The target is the CdiI immunity protein domain-containing protein.

Target sequence: MEKINISELDDLVKIYFGQDHDLIVNGIEIEPKIEAYIAASHKGQKHALIADIELFLEECDDLEKDFDARYEYDFGPELWGTTAGAFLSLVREKVSKALQDEDH

Starting nanobody, numbered sequentially along the chain: QVQLVESGGGLVQTGDSLRLSCAASGRTSRIGLMGWFRQAPGKERELVAAISWKSGTTYYADFAKGRFTISRDNAKNMLYLRMSSLKPEDTAVYYCAADRLDTITPNAGLWNYWGQGTQVTVSS

Modelled complex:
């Protein structure tokens, strides 16, 4: 679990939802921070993020516990009013939509 | 790691009812969401109905509301779609699908697991 390479997901979480998240996008709302990632990333990063999410989901035993264990000093989804599952679903949906729009 | 097998499709007449079944096997403890998609000739796959595997929360596409019922049997790892008042427009290949995340999405490309599909043909 800890040895898998999911650096794009790590970067999303640690930069946009970590201790300095407010400097990236003011506030505590999840969607604006995802939109900031989308605006700042190129197509290759977006593809890597989707692949990283799918790899994390494939390798985890207990999604909520494994997510919390990996990011416990960065991002606690419950403190933001969500769960790891809901968070990852939202990221996956928004980034996939952005990729589709970029292909048109 | 998850295999899905649909059954119950066939040729029926307008106004008939039909029940589709989907048996899930493999690493089914990780399933968060199951649902049914359909694909008519020349069209994209579209979400028909979905159910959160743990909470039982359901979603129905507008065309399915009032006519179709999704249900589950978690103990048997079975998903069902009861279709009533069938119309020729319901003619399609129906696919069982599953995802590890439990948030409902109409985006077929995000669902992890797919069955082979079962044909439903509704004659006038």
């Amino acid at each position: 679990m800890e040895k898998i390479n999911i650096s794009e997901l790590d970067d999303l979480v640690k930069i946009y939802f970590g201790q300095d998240h407010d400097l990236i996008v003011n506030g505590i709302e999840i969607e604006p921070k995802i939109e900031a990632y989308i605006a700042a990333s190129h197509k290759g990063q977006k593809h890597a993020l989707i692949a990283d999410i799918e790899l994390f989901l494939e390798e985890c035993d207990d999604l909520e516990k494994d997510f919390d264990a990996r990011y416990e000093y960065d991002f606690g989804p419950e403190l933001w009013g969500t769960t790891a599952g809901a968070f990852l679903s939202l990221v996956r949906e928004k980034v996939s939509k952005a990729l589709q729009d970029e292909d048109h | 790691q998850v295999q899905l097998v649909e059954s119950g499709g066939g040729l029926v007449q307008t106004g008939d009812s039909l029940r589709l079944s989907c048996a899930a096997s493999g690493r089914t403890s990780r399933i968060g969401l199951m649902g049914w998609f359909r694909q008519a000739p020349g069209k994209e796959r579209e979400l028909v109905a979905a159910i959160s595997w743990k909470s039982g929360t359901t979603y129905y596409a507008d065309f399915a509301k009032g006519r179709f019922t999704i249900s589950r049997d978690n103990a048997k790892n079975m998903l069902y779609l009861r279709m009533s008042s069938l119309k020729p427009e319901d003619t399609a290949v129906y696919y069982c699908a599953a995802d590890r995340l439990d948030t409902i999405t109409p985006n077929a490309g995000l669902w992890n697991y797919w069955g082979q599909g079962t044909q439903v043909t509704v004659s006038s």

Nothing here is measured in a lab: every structure and every outcome comes from a prediction model.

When p.Asp102Pro is introduced in the binder's CDR3, the predicted complex is tighter. Asp102 has no steady contact, whereas proline rests against Gly85 in a target helix. Glycine leaves room for a close approach, and the compact proline ring may use that room while stiffening the loop. This variant becomes the running best.

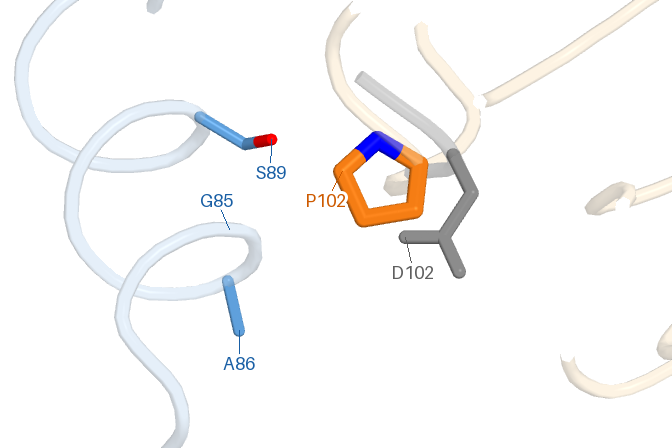
p.Asp102Pro beside target Gly85, Ala86 and Ser89, with the old side chain gray, the new one orange and target residues blue. Throughout, dashed lines are the polar contacts of just the one model drawn; a bond that most other predictions lack is treated as absent in the text.

With p.Asp99Asn and p.Thr103Trp in CDR3, the binder is predicted to fall far short of the running best. Asp99 forms a salt bridge with target Arg92, and Thr103 hydrogen-bonds to and packs against target Ser89. The variant has no reliable placement, so its new contacts are unknown. Either the lost charge or the bulky indole could be responsible, and neither is kept.

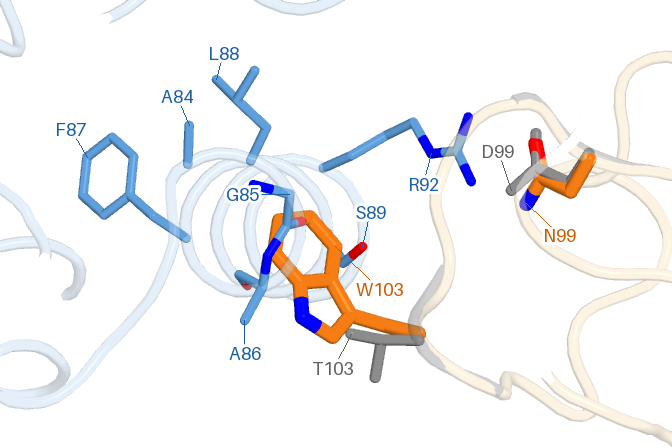
p.Thr103Trp and p.Asp99Asn, overlaid on the earlier pose, near target Gly85, Ser89 and Arg92.

The CDR3 variant with p.Pro102Lys, p.Asn107Thr and p.Asn112Phe is, as modelled, a much weaker binder and is dropped. The model cannot dock it convincingly. Asn107 only grazes the target, so the likelier causes are losing the proline on target Gly85 or losing Asn112's hydrogen bond to target Glu54, which phenylalanine cannot make.

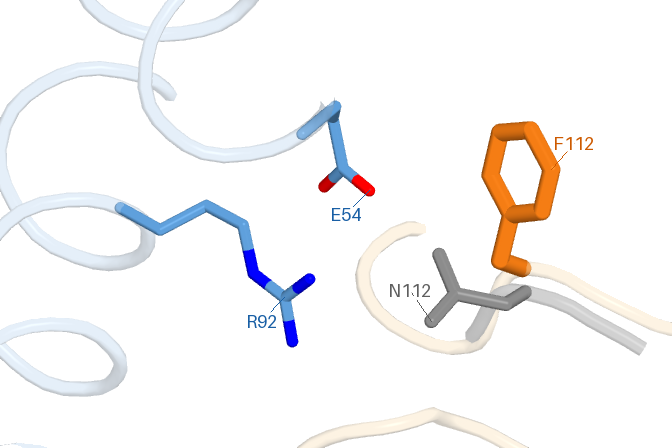
p.Asn112Phe with target Glu54 and Arg92.

Together, p.Arg30His in CDR1 and p.Leu101Tyr and p.Thr103Gln in CDR3 seem to diminish predicted affinity sharply. In the running best, which stays, Arg30 reaches the target's Cys60 backbone and Asp61, Thr103 touches its Ser89, and Leu101 nestles among its Leu57, Leu88, Ser89 and Arg92. Tyrosine may be too large for that site, but with three changes and no trustworthy pose, this is a guess.

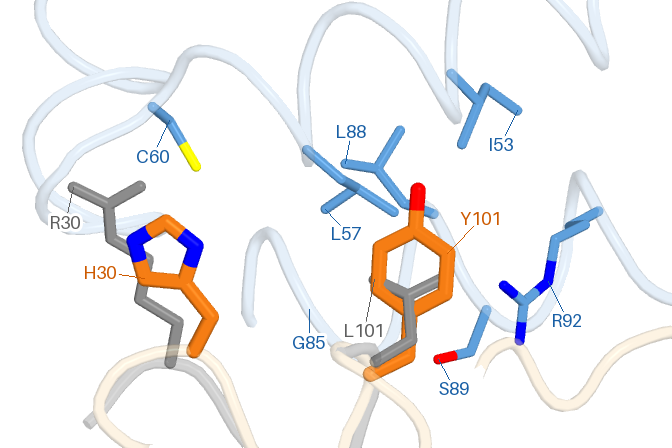
p.Leu101Tyr and p.Arg30His, overlaid on the earlier pose, near target Leu57, Cys60, Leu88 and Arg92.

Combining p.Arg30Lys, p.Asp99Glu and p.Pro102Leu likely makes a far looser binder, with no dependable pose, and the set is discarded. The first two substitutions preserve the charges that pair with target Asp61 and Arg92 but alter their geometry. The third replaces the ring on target Gly85 and could account for the loss alone.

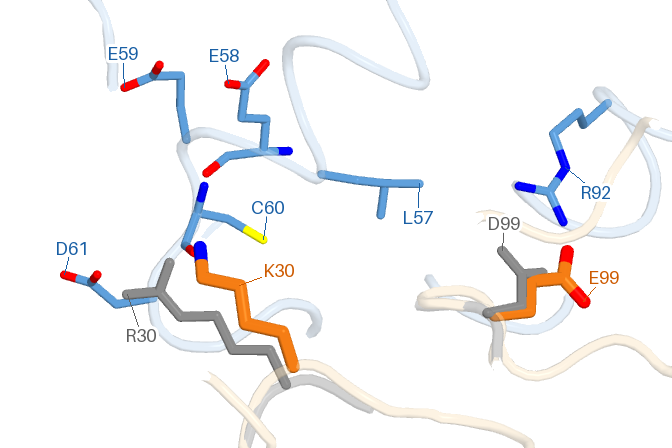
p.Arg30Lys and p.Asp99Glu, overlaid on the earlier pose, near target Cys60, Asp61 and Arg92.

With p.Arg27Leu in CDR1, plus p.Asp99Asn and p.Arg100Phe, computed engagement of the target wanes steeply. Arg27 only brushes target Glu58, but Asp99 pairs with target Arg92 and Arg100 lies across target Leu57 and Glu58. The variant finds no settled position and is rejected. Removing three charges, including two arginines facing an acidic surface, plausibly costs electrostatic attraction.

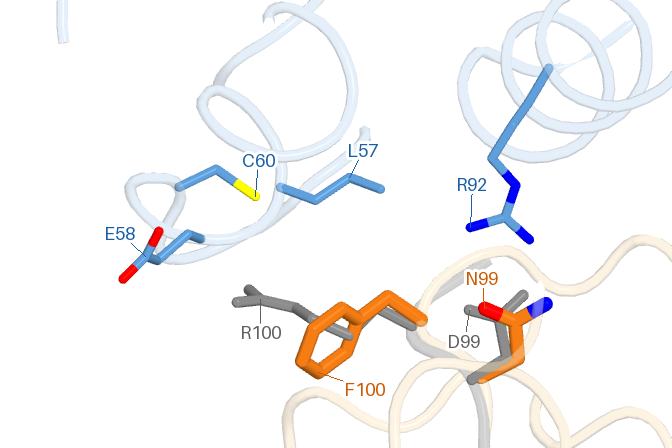
p.Arg100Phe and p.Asp99Asn, overlaid on the earlier pose, near target Leu57, Glu58 and Arg92.

When p.Arg30Ile and p.Thr103Val are introduced, the predicted complex is about as tight as before. Ile30 gives up the links to the target's Cys60 backbone and Asp61, but binder Arg27 takes over both. Val103 lacks threonine's hydroxyl and loses the hydrogen bond to target Ser89, yet packs against that residue and target Ala86. These trades appear to balance, and the running best is unchanged.

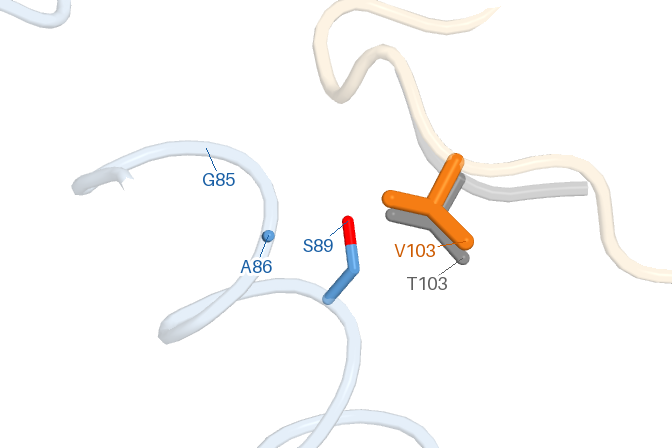
p.Thr103Val with target Gly85, Ala86 and Ser89.

With p.Arg100Lys, p.Leu101His and p.Asn112His in place, the binder underperforms the running best by a wide predicted margin and is set aside. The original residues touch target Leu57 and Glu58, the patch around target Leu88, and target Glu54, respectively. No credible pose emerges. A polar imidazole in leucine's greasy site is a reasonable suspect, though it is not tested separately.

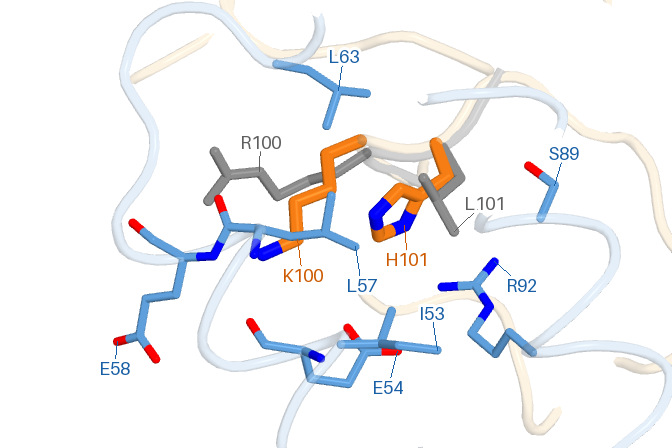
p.Leu101His and p.Arg100Lys, overlaid on the earlier pose, near target Leu57, Glu58 and Arg92.

The variant carrying p.Leu33Ala in CDR1 and p.Thr103Gly is modelled as a stronger binder and becomes the running best. Position 33 makes no steady target contact before or after. Gly103 hydrogen-bonds to target Ser89 through its backbone, and binder Leu110 trades packing on target Glu93 for Ser96. Removing side chains may let CDR3 settle closer, but the two contributions cannot be separated.

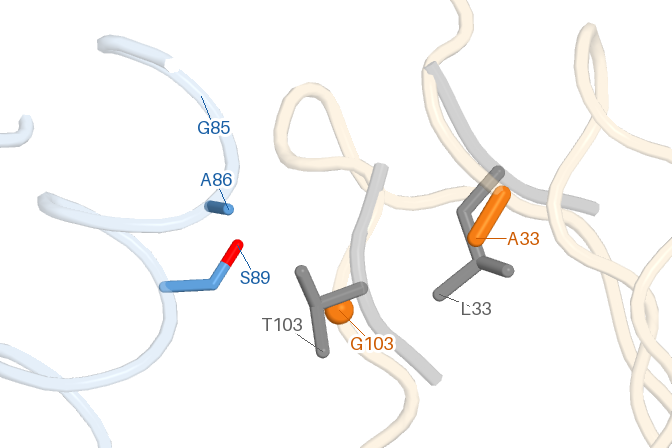
p.Thr103Gly and p.Leu33Ala, with target Gly85, Ala86 and Ser89.

The set p.Asp99Tyr, p.Arg100Ile and p.Pro102Gly seems to cut predicted affinity drastically, leaving no reliable pose. It removes Asp99's salt bridge to target Arg92, the bridges Arg100 now makes to target Glu54 and Glu58, and the ring on target Gly85. Losing charge pairing and loop rigidity together is probably too much, and nothing is carried forward.

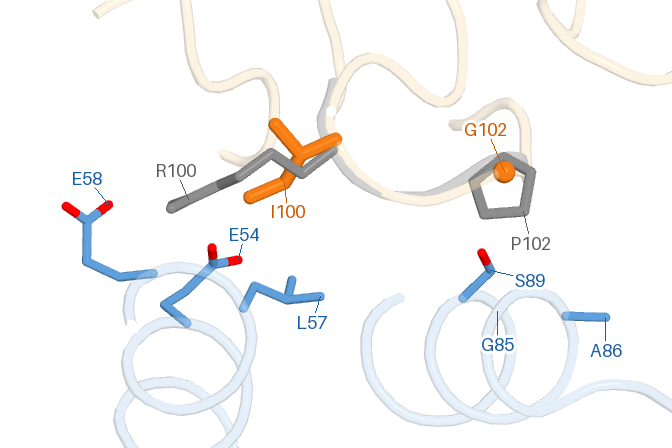
p.Arg100Ile and p.Pro102Gly, overlaid on the earlier pose, near target Glu54, Glu58 and Gly85.

In CDR3, p.Leu101Asn with p.Leu110Tyr likely gives a much looser binder, which the model cannot place with confidence. The leucines flank target Arg92, with Leu101 also covering target Leu57 and Leu88, and Leu110 touching target Ser96. Asparagine offers little nonpolar surface and tyrosine needs more room, so either could spoil the fit. Both leucines stay.

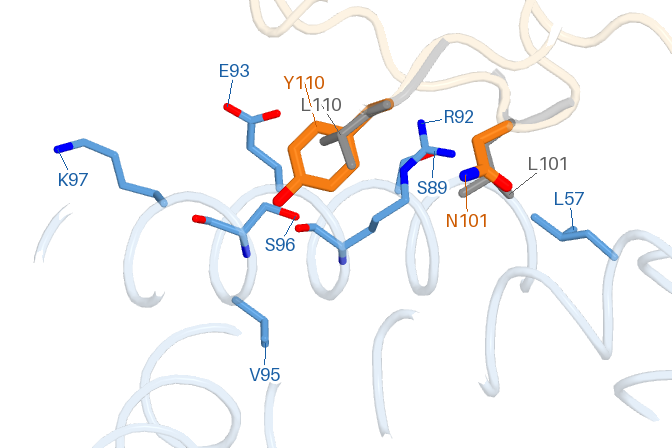
p.Leu101Asn and p.Leu110Tyr, overlaid on the earlier pose, near target Leu57, Arg92 and Ser96.

Predicted engagement by the p.Pro102Asn variant falls off severely. This single substitution is enough to leave the pose uncertain. Asparagine is fairly small, so size alone seems insufficient next to target Gly85; proline's nonpolar ring or its restraint of the backbone probably matters. Proline is retained.

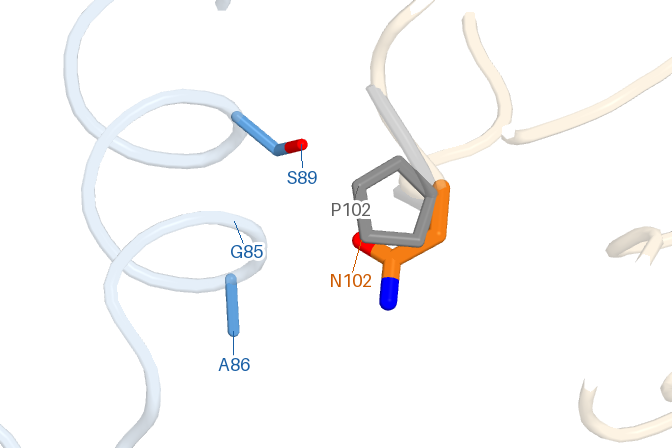
p.Pro102Asn with target Gly85, Ala86 and Ser89.

When p.Leu110Asn and p.Asn112Asp are introduced, the modelled complex is weaker. Asn110 keeps the backbone hydrogen bond and packing with target Arg92 but loses target Ser96. Asp112 puts a negative charge beside target Glu54, where asparagine donates a hydrogen bond. Repulsion and reduced packing plausibly outweigh a new bond from Arg30 to the target's Leu57 backbone, and the pair is dropped.

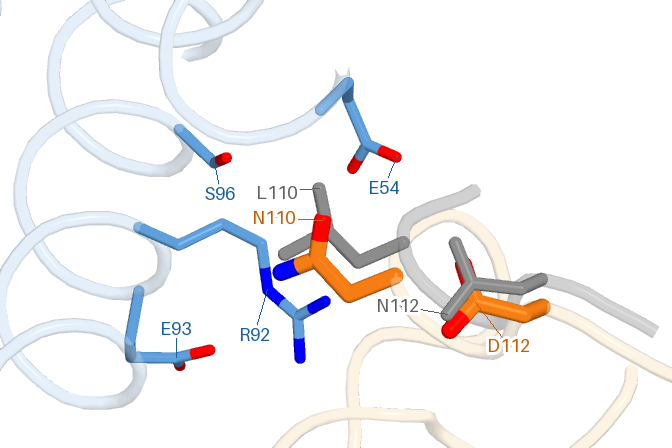
p.Leu110Asn and p.Asn112Asp with target Glu54, Arg92 and Ser96.

With p.Asn107Ile and p.Gly109Asp in CDR3, the binder is predicted to outperform the running best and replaces it. Asn107 skims target Ser96 and Gln100, and isoleucine extends that light touch to target Glu93 and Lys97. Position 109 has no steady contact either way. Hydrogen bonds from binder Gln1 to target Glu58 and from binder Thr105 to target Glu93 disappear, so the contacts do not really explain the gain.

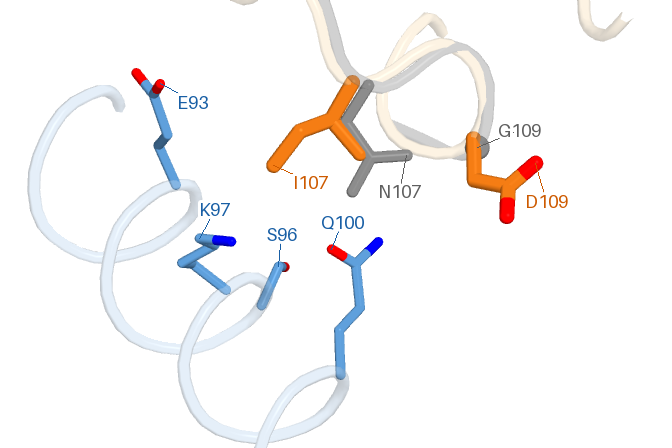
p.Asn107Ile and p.Gly109Asp with target Glu93, Ser96, Lys97 and Gln100.

The p.Arg100Met and p.Asn112Tyr variant is, as modelled, a weaker binder and is not kept. Methionine still packs on target Leu57 but cannot form arginine's salt bridges to target Glu54 and Glu58. Tyr112 bonds to and packs on Glu58 instead of bonding to Glu54. Binder Arg30 swaps its bridge to target Asp61 for a bond to the Leu57 backbone, and Thr105 regains target Glu93. The new hydrogen bonds apparently do not repay the lost charge pairs.

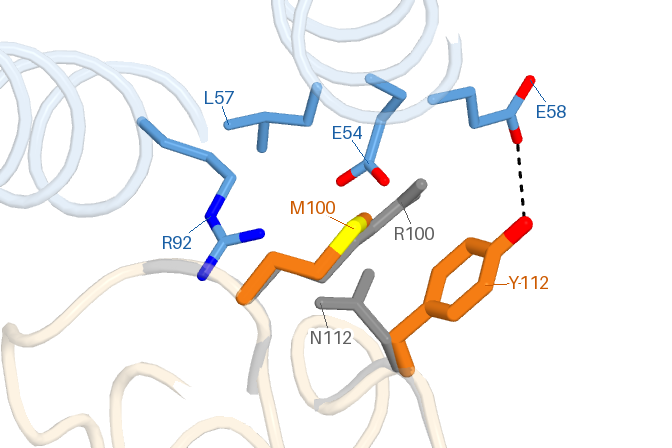
p.Arg100Met and p.Asn112Tyr with target Glu54, Leu57 and Glu58.

Pairing p.Pro102Leu with p.Asn112Ser seems to diminish predicted affinity greatly, and no convincing pose remains. Leucine is nonpolar but lacks the rigid ring that sits on target Gly85, while serine may be too short to reach target Glu54 as asparagine does. The running best stands.

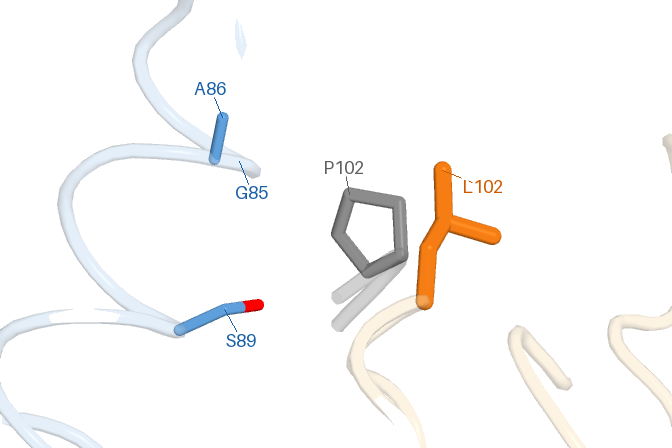
p.Pro102Leu with target Gly85, Ala86 and Ser89.

Together, p.Arg30Ile, p.Pro106Glu and p.Asn112His likely make a tighter binder, the new running best. Ile30 loses arginine's contacts with target Cys60 and Asp61, and CDR3's Glu106 loses proline's faint touch on target Glu93. His112 preserves the hydrogen bond to target Glu54. Binder Thr105 regains its bond to Glu93, while Arg100 and Leu110 stop packing on target Glu58 and Ser96, respectively. These shifts offer no clear reason for the improvement, and no single substitution can be credited.

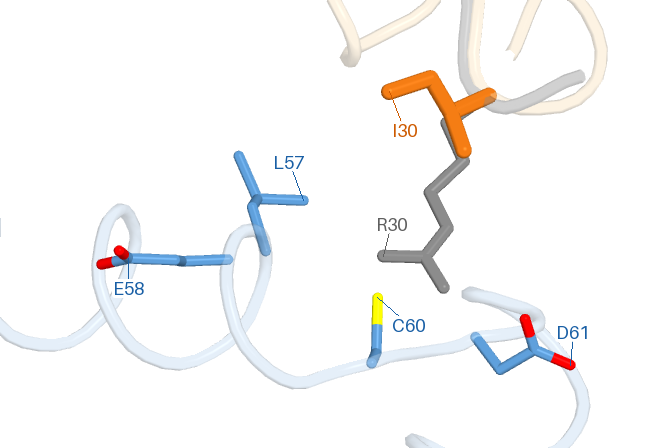
p.Arg30Ile with target Leu57, Glu58, Cys60 and Asp61.

With p.Ala33Leu and p.Pro102Asp, both returns to the starting residues, computed engagement drops heavily. Position 33 still makes no steady contact, and Asp102 merely grazes target Ser89 instead of packing on Gly85. Binder Arg100 picks up contacts with target Cys60 and Asp61, suggesting a shifted loop. The result fits the earlier preference for proline, and both reversions are rejected.

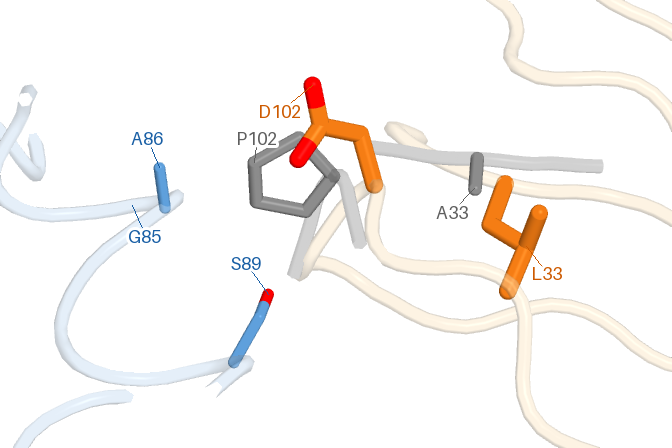
p.Pro102Asp and p.Ala33Leu, with target Gly85, Ala86 and Ser89.

When p.Pro102Lys is introduced alone, the predicted complex is far weaker and has no dependable pose. A long, flexible, charged side chain replaces the ring against target Gly85, presumably sacrificing both fit and loop shape. Proline stays.

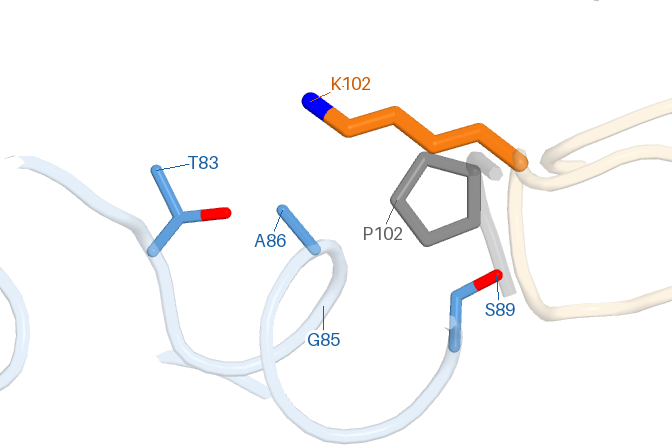
p.Pro102Lys with target Thr83, Gly85, Ala86 and Ser89.

The best design overall carries p.Arg30Ile, p.Leu33Ala, p.Asp102Pro, p.Thr103Gly, p.Pro106Glu, p.Asn107Ile, p.Gly109Asp and p.Asn112His. It is predicted to bind far better than the starting nanobody, with a confidently modelled interface.

Final sequence: QVQLVESGGGLVQTGDSLRLSCAASGRTSIIGAMGWFRQAPGKERELVAAISWKSGTTYYADFAKGRFTISRDNAKNMLYLRMSSLKPEDTAVYYCAADRLPGITEIADLWHYWGQGTQVTVSS

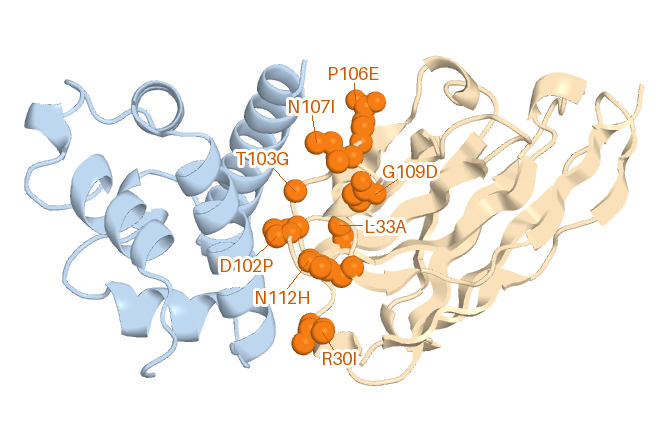
The final complex, with the target pale blue, the binder pale orange and side chains that differ from the start as orange spheres.

For this target, the predictions favor a binder whose CDR3 spans the helices bearing Glu54 to Glu58 and Gly85 to Lys97. The clearest preference is proline at binder position 102, against target Gly85, since every replacement tried there belongs to a poorer design. Beside it, the favored design has Leu101 on the target's Leu57, Leu88, Ser89 and Arg92, and Gly103 bonding to Ser89 through its backbone. Target Arg92 also takes a salt bridge from Asp99, plus packing and a backbone hydrogen bond from Leu110.

On the acidic helix, the models favor Arg100, which finally packs on target Leu57 and bonds to its backbone, and a hydrogen-bond donor such as histidine or asparagine at 112 for target Glu54. At the edge, Thr105 bonds to target Glu93 and Ile107 packs on target Lys97, while binder Arg30 appears dispensable. The predictions argue against removing the charges at 99 and 100, putting polar or aromatic residues in place of the leucines at 101 and 110, adding bulk at 103, or placing an acid next to target Glu54, although these warnings all rest on variants with several substitutions.